A nanobody against the cobalamin biosynthesis protein CbiX

A leucine on one helix of CbiX sits at the center of this site, met by side chains from all three CDRs of the starting nanobody. The target comes from Thermoanaerobacteraceae, and its sequence may cover a single domain. All structures and binding changes here come from a model that assesses predicted interfaces, and none is measured.

Target: MGKGLLIIAHGSRVEETREAVYQVINKIKSFKIYKDVKAGFMEFNQPDISTSIREFVKEGIYDIIAVPMFLFEGNHVLHDIPEVFGKEKEKYPALKIKFAKSIGYDDRIVDIMLERAKEVE

Starting nanobody: QVQLVESGGGVVQAGGSLRLSCAASGSVSNIKRMAWYRQAPGNVRRLVAAILTGNGDTNYEDSVRGRFTISRDNAENTVSLQMNSLKPEDTAIYYCNVLLWSDEEKGYEFSWGQGTQVTVSS

Folding the sequences together gives this model.
């Protein structure tokens, strides 16, 4: 199935933010599950969400799974991002975007938090 | 599955007021945002106002800020739009909209009402 994966992040003026997001994307690409994997940033970094959606369309990918790289739901996940999707669907009616929920609680986050705490002991 | 029923549309003179109401039924516990959109003749459907069900945060289109107020009744799963100081430019079909989490699809989905006509005469 030729689906695109869109990883959505807030973005930051701190360069390491963009680098971390692309580490995730490159690891996912190595699994060869999706036809392509792209980042979409809300602020500060390129490309933005709209740009990445349009690049999927240029590649002939209209079936997109979007995953927010956010710990929790807020105005971005529940309002801002859905509004961007709505505008892109008006421009490209063949788009099918499935929007997943935020990371939320996961046992793996607990493990990461404990590891980070241990590193400064 | 969510069903949305709009009410409160009609004809009003410029400067007047209307209150739109939208009742949600079905799997309403998964609604995360309720909103009103409008579509004027020959135009695309555009957001008017939205409210998050979790914390009550609101968003408004600039042209209605200060004139329209979105509010929600959690107990009734009803969203309302109080429209004051109406202008002929507010003439449109108004649609109720929700963003909901679908347990079946494991994703966020929009659901739409059928719309209610608002006509503001000069």
């Amino acid at each position: 199935m030729g689906k695109g994966l869109l990883i959505i992040a807030h973005g930051s003026r701190v360069e390491e933010t963009r680098e971390a997001v692309y580490q995730v994307i490159n690891k996912i690409k190595s699994f060869k599950i999706y036809k392509d994997v792209k980042a979409g940033f809300m602020e500060f970094n390129q490309p933005d969400i709209s740009t990445s959606i349009r690049e999927f369309v240029k590649e002939g990918i209209y079936d997109i799974i979007a995953v927010p790289m956010f710990l929790f739901e807020g105005n971005h996940v529940l309002h801002d991002i859905p509004e961007v999707f709505g505008k892109e669907k008006e421009k490209y009616p063949a788009l099918k975007i499935k929007f997943a929920k935020s990371i939320g609680y996961d046992d793996r986050i607990v493990d990461i938090m404990l590891e980070r705490a241990k590193e400064v002991e | 599955q969510v069903q949305l029923v709009e009410s409160g549309g009609g004809v009003v003179q410029a400067g007047g007021s209307l209150r739109l109401s939208c009742a949600a039924s079905g799997s309403v516990s998964n609604i995360k945002r309720m909103a009103w959109y409008r579509q004027a003749p020959g135009n695309v459907r555009r957001l008017v106002a939205a409210i998050l069900t979790g914390n009550g945060d609101t968003n408004y289109e600039d042209s209605v800020r200060g004139r329209f107020t979105i509010s929600r009744d959690n107990a009734e799963n009803t969203v309302s739009l109080q429209m004051n100081s109406l202008k002929p430019e507010d003439t449109a079909i108004y649609y109720c909209n929700v963003l909901l989490w679908s347990d079946e699809e494991k994703g966020y989905e929009f659901s739409w009402g059928q719309g209610t006509q608002v006509t503001v005469s000069s």

Numbering is sequential along each chain, not by an antibody scheme. The leucine is target L78. Its helical neighbors include N75, H79, P82 and E83, and nearby lie E73 in a loop and a stretch from K98 to K101 that passes from strand into loop. Each variant is compared with the parent, the best design up to that point.

The first variant combines L to F at position 52, in CDR2, with Y to V at position 108, in CDR3. Predicted binding is far weaker. In the parent, binder L52 rests against target L78. Binder Y108 lies across target E73, L78, F99, A100 and K101, with a hydrogen bond to E73 and a backbone-to-backbone one to F99. The variant cannot be placed reliably, and the two effects cannot be separated.

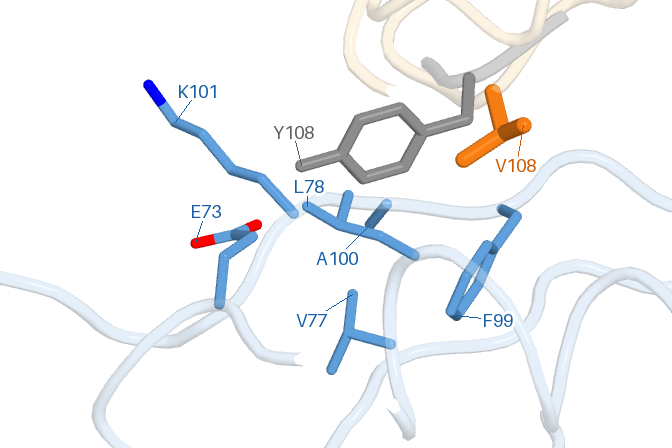
Y to V at position 108, overlaid on the parent's pose near target E73, L78 and F99, with the old side chain gray, the new one orange and target residues blue. In every panel, a dashed line is a polar contact in that particular model; some don't hold up in repeat predictions, and the text doesn't count them.

With Y to V at position 108 alone, the nanobody is predicted to bind far more weakly. Again no dependable pose emerges. Valine is hydrophobic but short, and probably cannot span the gap between helix and strand as the ring does.

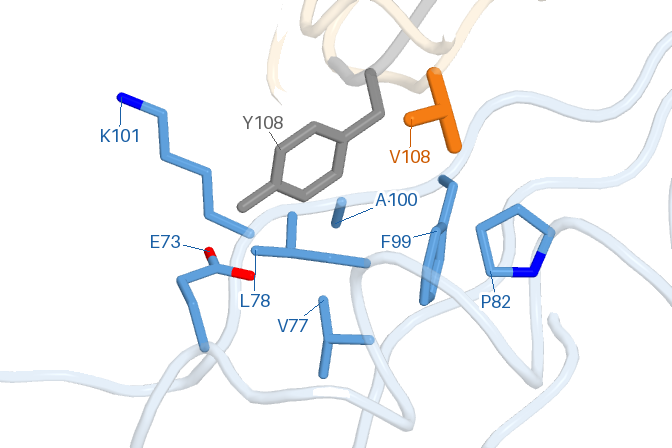
Y to V at position 108, with target E73, V77, L78 and F99.

Next come L to F at position 99, in CDR3, and Y to D at position 108. The modelled interface deteriorates sharply. Binder L99 normally touches target L78 and P82, but the variant's placement is uncertain. Aspartate would put a negative charge near target E73 and a nonpolar patch, a plausible cause, though the phenylalanine may contribute.

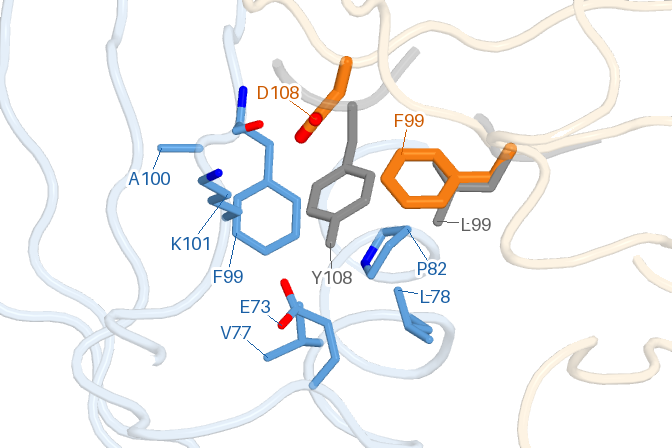
Y to D at position 108 and L to F at position 99, overlaid on the parent's pose near target E73, L78 and P82.

Another variant carries R to K at position 33, in CDR1, with Y to W at position 108 and F to W at position 110. Predicted binding is weaker. Binder R33 hydrogen-bonds to target H79 and forms a salt bridge with E83, whereas lysine gives up both and turns to target L78 and its backbone. Binder W108 keeps much of the tyrosine's footprint but loses the hydrogen bond to target E73, and W110 only grazes target P82, which phenylalanine rests on. Elsewhere, binder L47 gains contact with target H79, and binder E105 loses its salt bridge to target K98. No single substitution can be blamed.

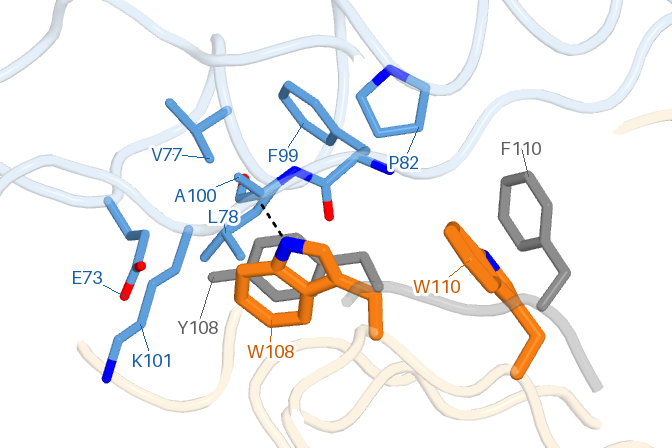
Y to W at position 108 and F to W at position 110, with target E73, L78, P82 and F99.

L to H at position 52 leaves the modelled interface far poorer. The model cannot settle on a binding mode. Leucine against target L78 is a simple hydrophobic pairing, and a flat, polar imidazole probably matches it in neither shape nor chemistry.

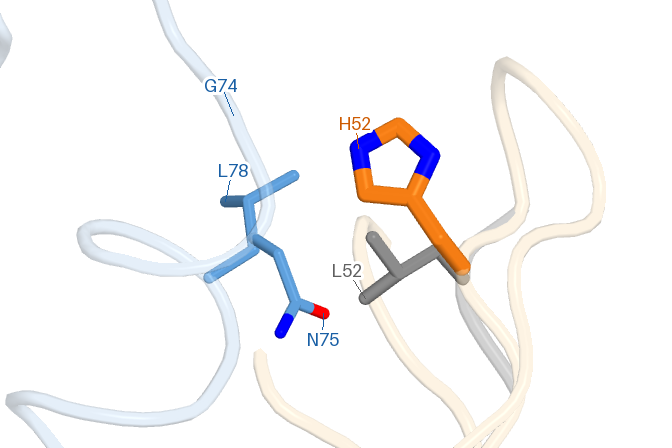
L to H at position 52, with target G74, N75 and L78.

For R to Y at position 33, predicted binding is much weaker. There is no trustworthy pose to inspect, but tyrosine cannot form arginine's salt bridge with target E83, and its rigid ring may fit poorly beside target H79.

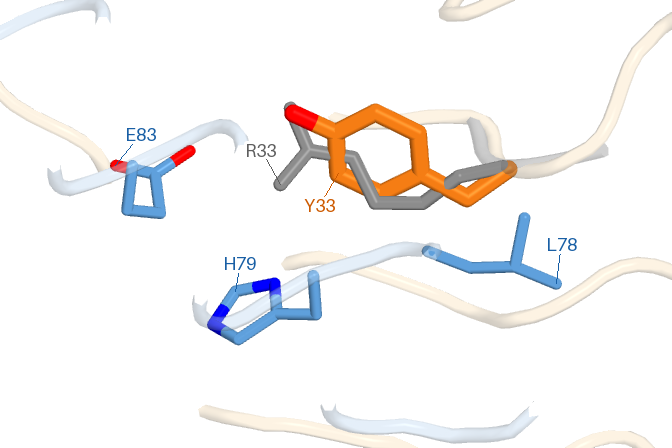
R to Y at position 33, overlaid on the parent's pose near target L78, H79 and E83.

A variant with D to E at position 57, in CDR2, and W to Y at position 101, in CDR3, is predicted to bind more tightly. Binder D57 has no consistent partner, while the longer glutamate reaches target N75. Binder Y101 keeps the tryptophan's contact with target K101 but not with A100, and binder Y108 now also touches target V77. The gain could come from either substitution, and both are carried forward.

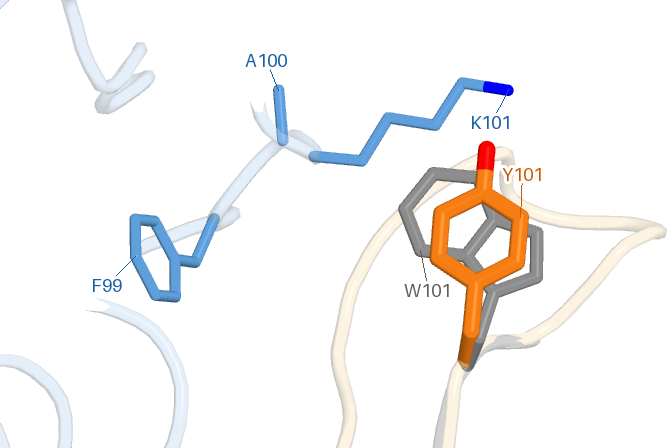
W to Y at position 101, with target F99, A100 and K101.

With R to N at position 33, the modelled interface deteriorates greatly. Asparagine hydrogen-bonds to the backbone of target L78 but leaves H79 and E83, and binder Y37, in the framework, loses its own hydrogen bond to E83. Together with the lysine and tyrosine variants, this suggests that the position needs arginine's combination of reach, charge and hydrogen-bond donors.

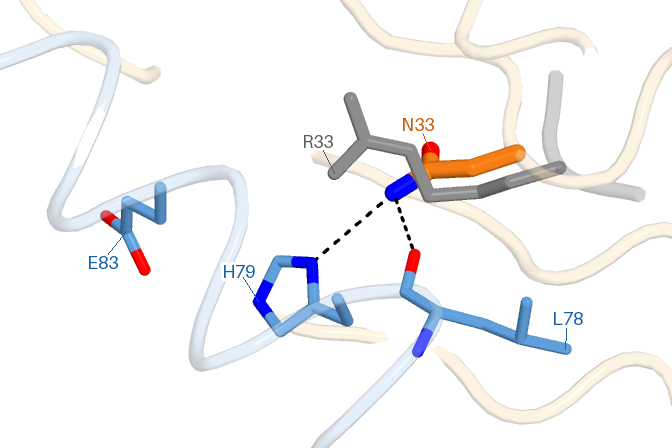
R to N at position 33, with target L78, H79 and E83.

G to F at position 107, in CDR3, makes predicted binding stronger. Glycine only brushes target F99, whereas phenylalanine lies against target K98, probably burying part of the lysine's hydrocarbon stem. This variant becomes the parent.

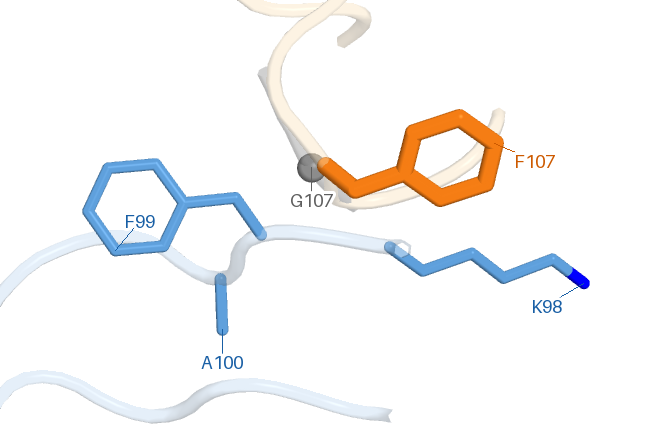
G to F at position 107, with target K98, F99 and A100.

After F to Q at position 107, predicted binding is essentially unchanged. Glutamine also rests against target K98, so what seems to matter is a side chain that can lie along the lysine, aromatic or not. The parent keeps phenylalanine.

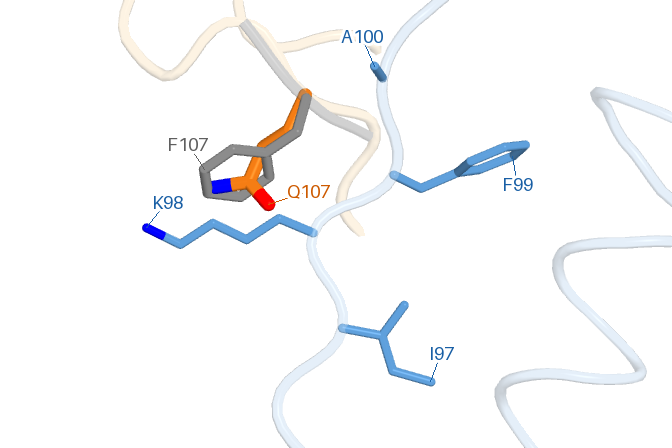
F to Q at position 107, with target K98, F99 and A100.

Y to W at position 108, now on its own, is predicted to bind more weakly. Tryptophan keeps the backbone pairing with target F99 and most of the packing. It loses the hydrogen bond to target E73 and trades packing against A100 for a hydrogen bond to that residue's backbone. The larger ring may fit less well, though the contacts do not settle the cause.

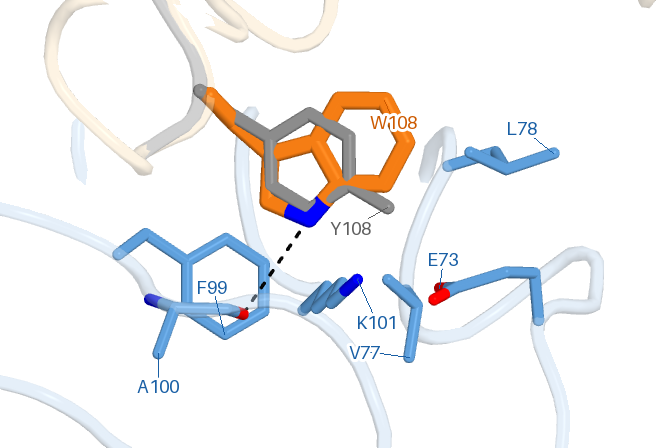
Y to W at position 108, with target E73, L78, F99 and A100.

Pairing L to F at position 52 with F to R at position 107 gives far weaker predicted binding. The complex is too uncertain to read. Phenylalanine may crowd target L78, and arginine would bring a positive charge alongside target K98, but neither is tested alone.

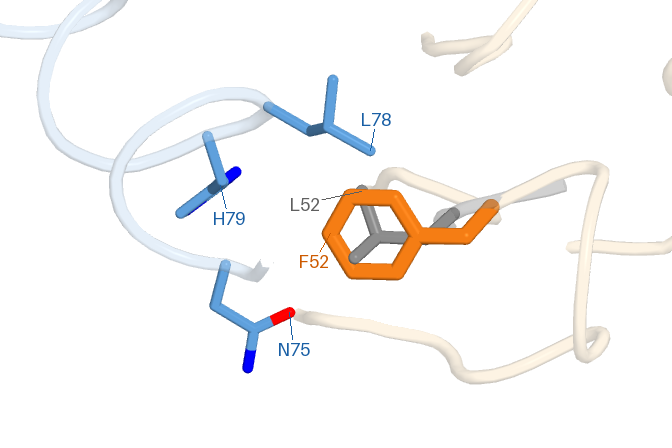
L to F at position 52, with target N75, L78 and H79.

The next variant has L to I at position 52, K to W at position 106 and Y to Q at position 108. Its modelled interface deteriorates severely. Binder K106, in CDR3, only skims target A100 in the parent, and the variant yields no credible pose. Losing the ring at position 108 would fit the valine result, so little can be concluded about the isoleucine or tryptophan.

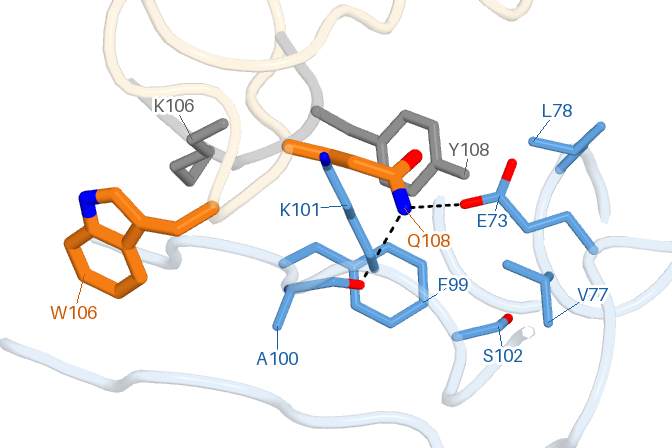
Y to Q at position 108 and K to W at position 106, with target L78, F99, A100 and K101.

With Y to P at position 101 and F to Y at position 107, the nanobody is predicted to bind much more weakly. Binder Y107 still lies against target K98, but proline loses the contact with target K101 and finds no other lasting one. Proline is the likelier cause, since it removes an aromatic face and constrains the CDR3 backbone, although it is not isolated.

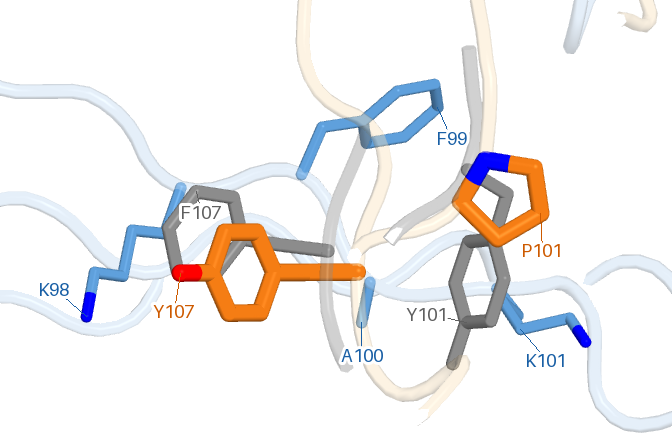
F to Y at position 107 and Y to P at position 101, with target K98, A100 and K101.

A further variant combines K to R at position 32, in CDR1, with Y to F at position 108 and F to M at position 110. The modelled interface improves. Binder R32 keeps the lysine's contact with target L78 and adds a salt bridge to target E73. Binder F108 lets go of E73 but retains the rest of the tyrosine's packing and the backbone bond to target F99. Binder M110 makes only slight contact with target P82, and binder L47 gains target H79. Arginine may be taking over E73 from the lost hydroxyl, but the credit belongs to the set, and all three substitutions are kept.

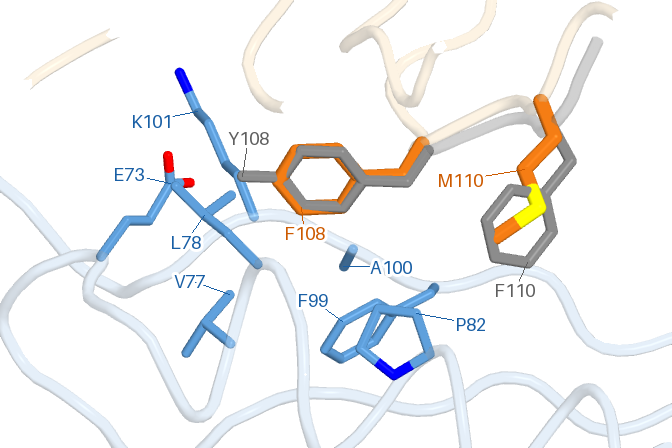
Y to F at position 108 and F to M at position 110, with target E73, L78, P82 and F99.

This variant is the best overall, and is predicted to bind far more tightly than the starting nanobody. It differs from the start by R32, E57, Y101, F107, F108 and M110.

Final nanobody: QVQLVESGGGVVQAGGSLRLSCAASGSVSNIRRMAWYRQAPGNVRRLVAAILTGNGETNYEDSVRGRFTISRDNAENTVSLQMNSLKPEDTAIYYCNVLLYSDEEKFFEMSWGQGTQVTVSS

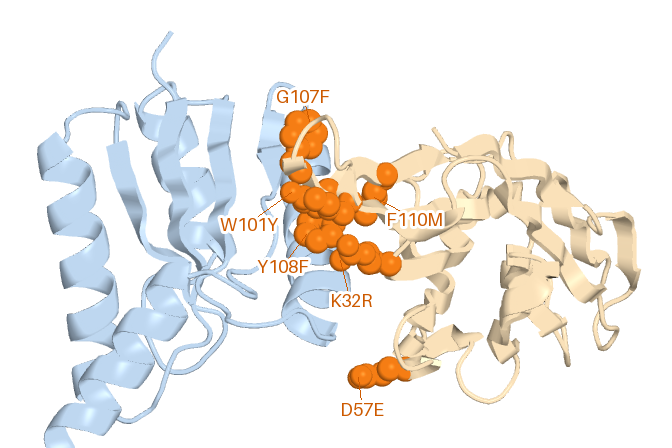
The whole final complex, with the target pale blue, the binder pale orange and side chains that differ from the start as orange spheres.

The predictions favor a binder that surrounds target L78 with nonpolar surface, here from leucines at positions 52 and 99 and a six-membered ring at position 108. That ring, tyrosine or phenylalanine, also covers target V77 and F99 to K101, while its backbone pairs with F99. Binder R33 should hold target H79 and E83, supported by Y37 and L47. At the edges, the favored design has arginine at position 32 for target E73, E57 and N59 for target N75, an aromatic at position 101 for target K101, and phenylalanine or glutamine at position 107 for target K98.

The predictions argue against replacing binder R33, putting histidine at position 52, or using valine or tryptophan at position 108. Aspartate or glutamine at 108, phenylalanine at 52 or 99, isoleucine at 52, proline at 101 and arginine at 107 also deserve caution, though they appear only alongside other substitutions.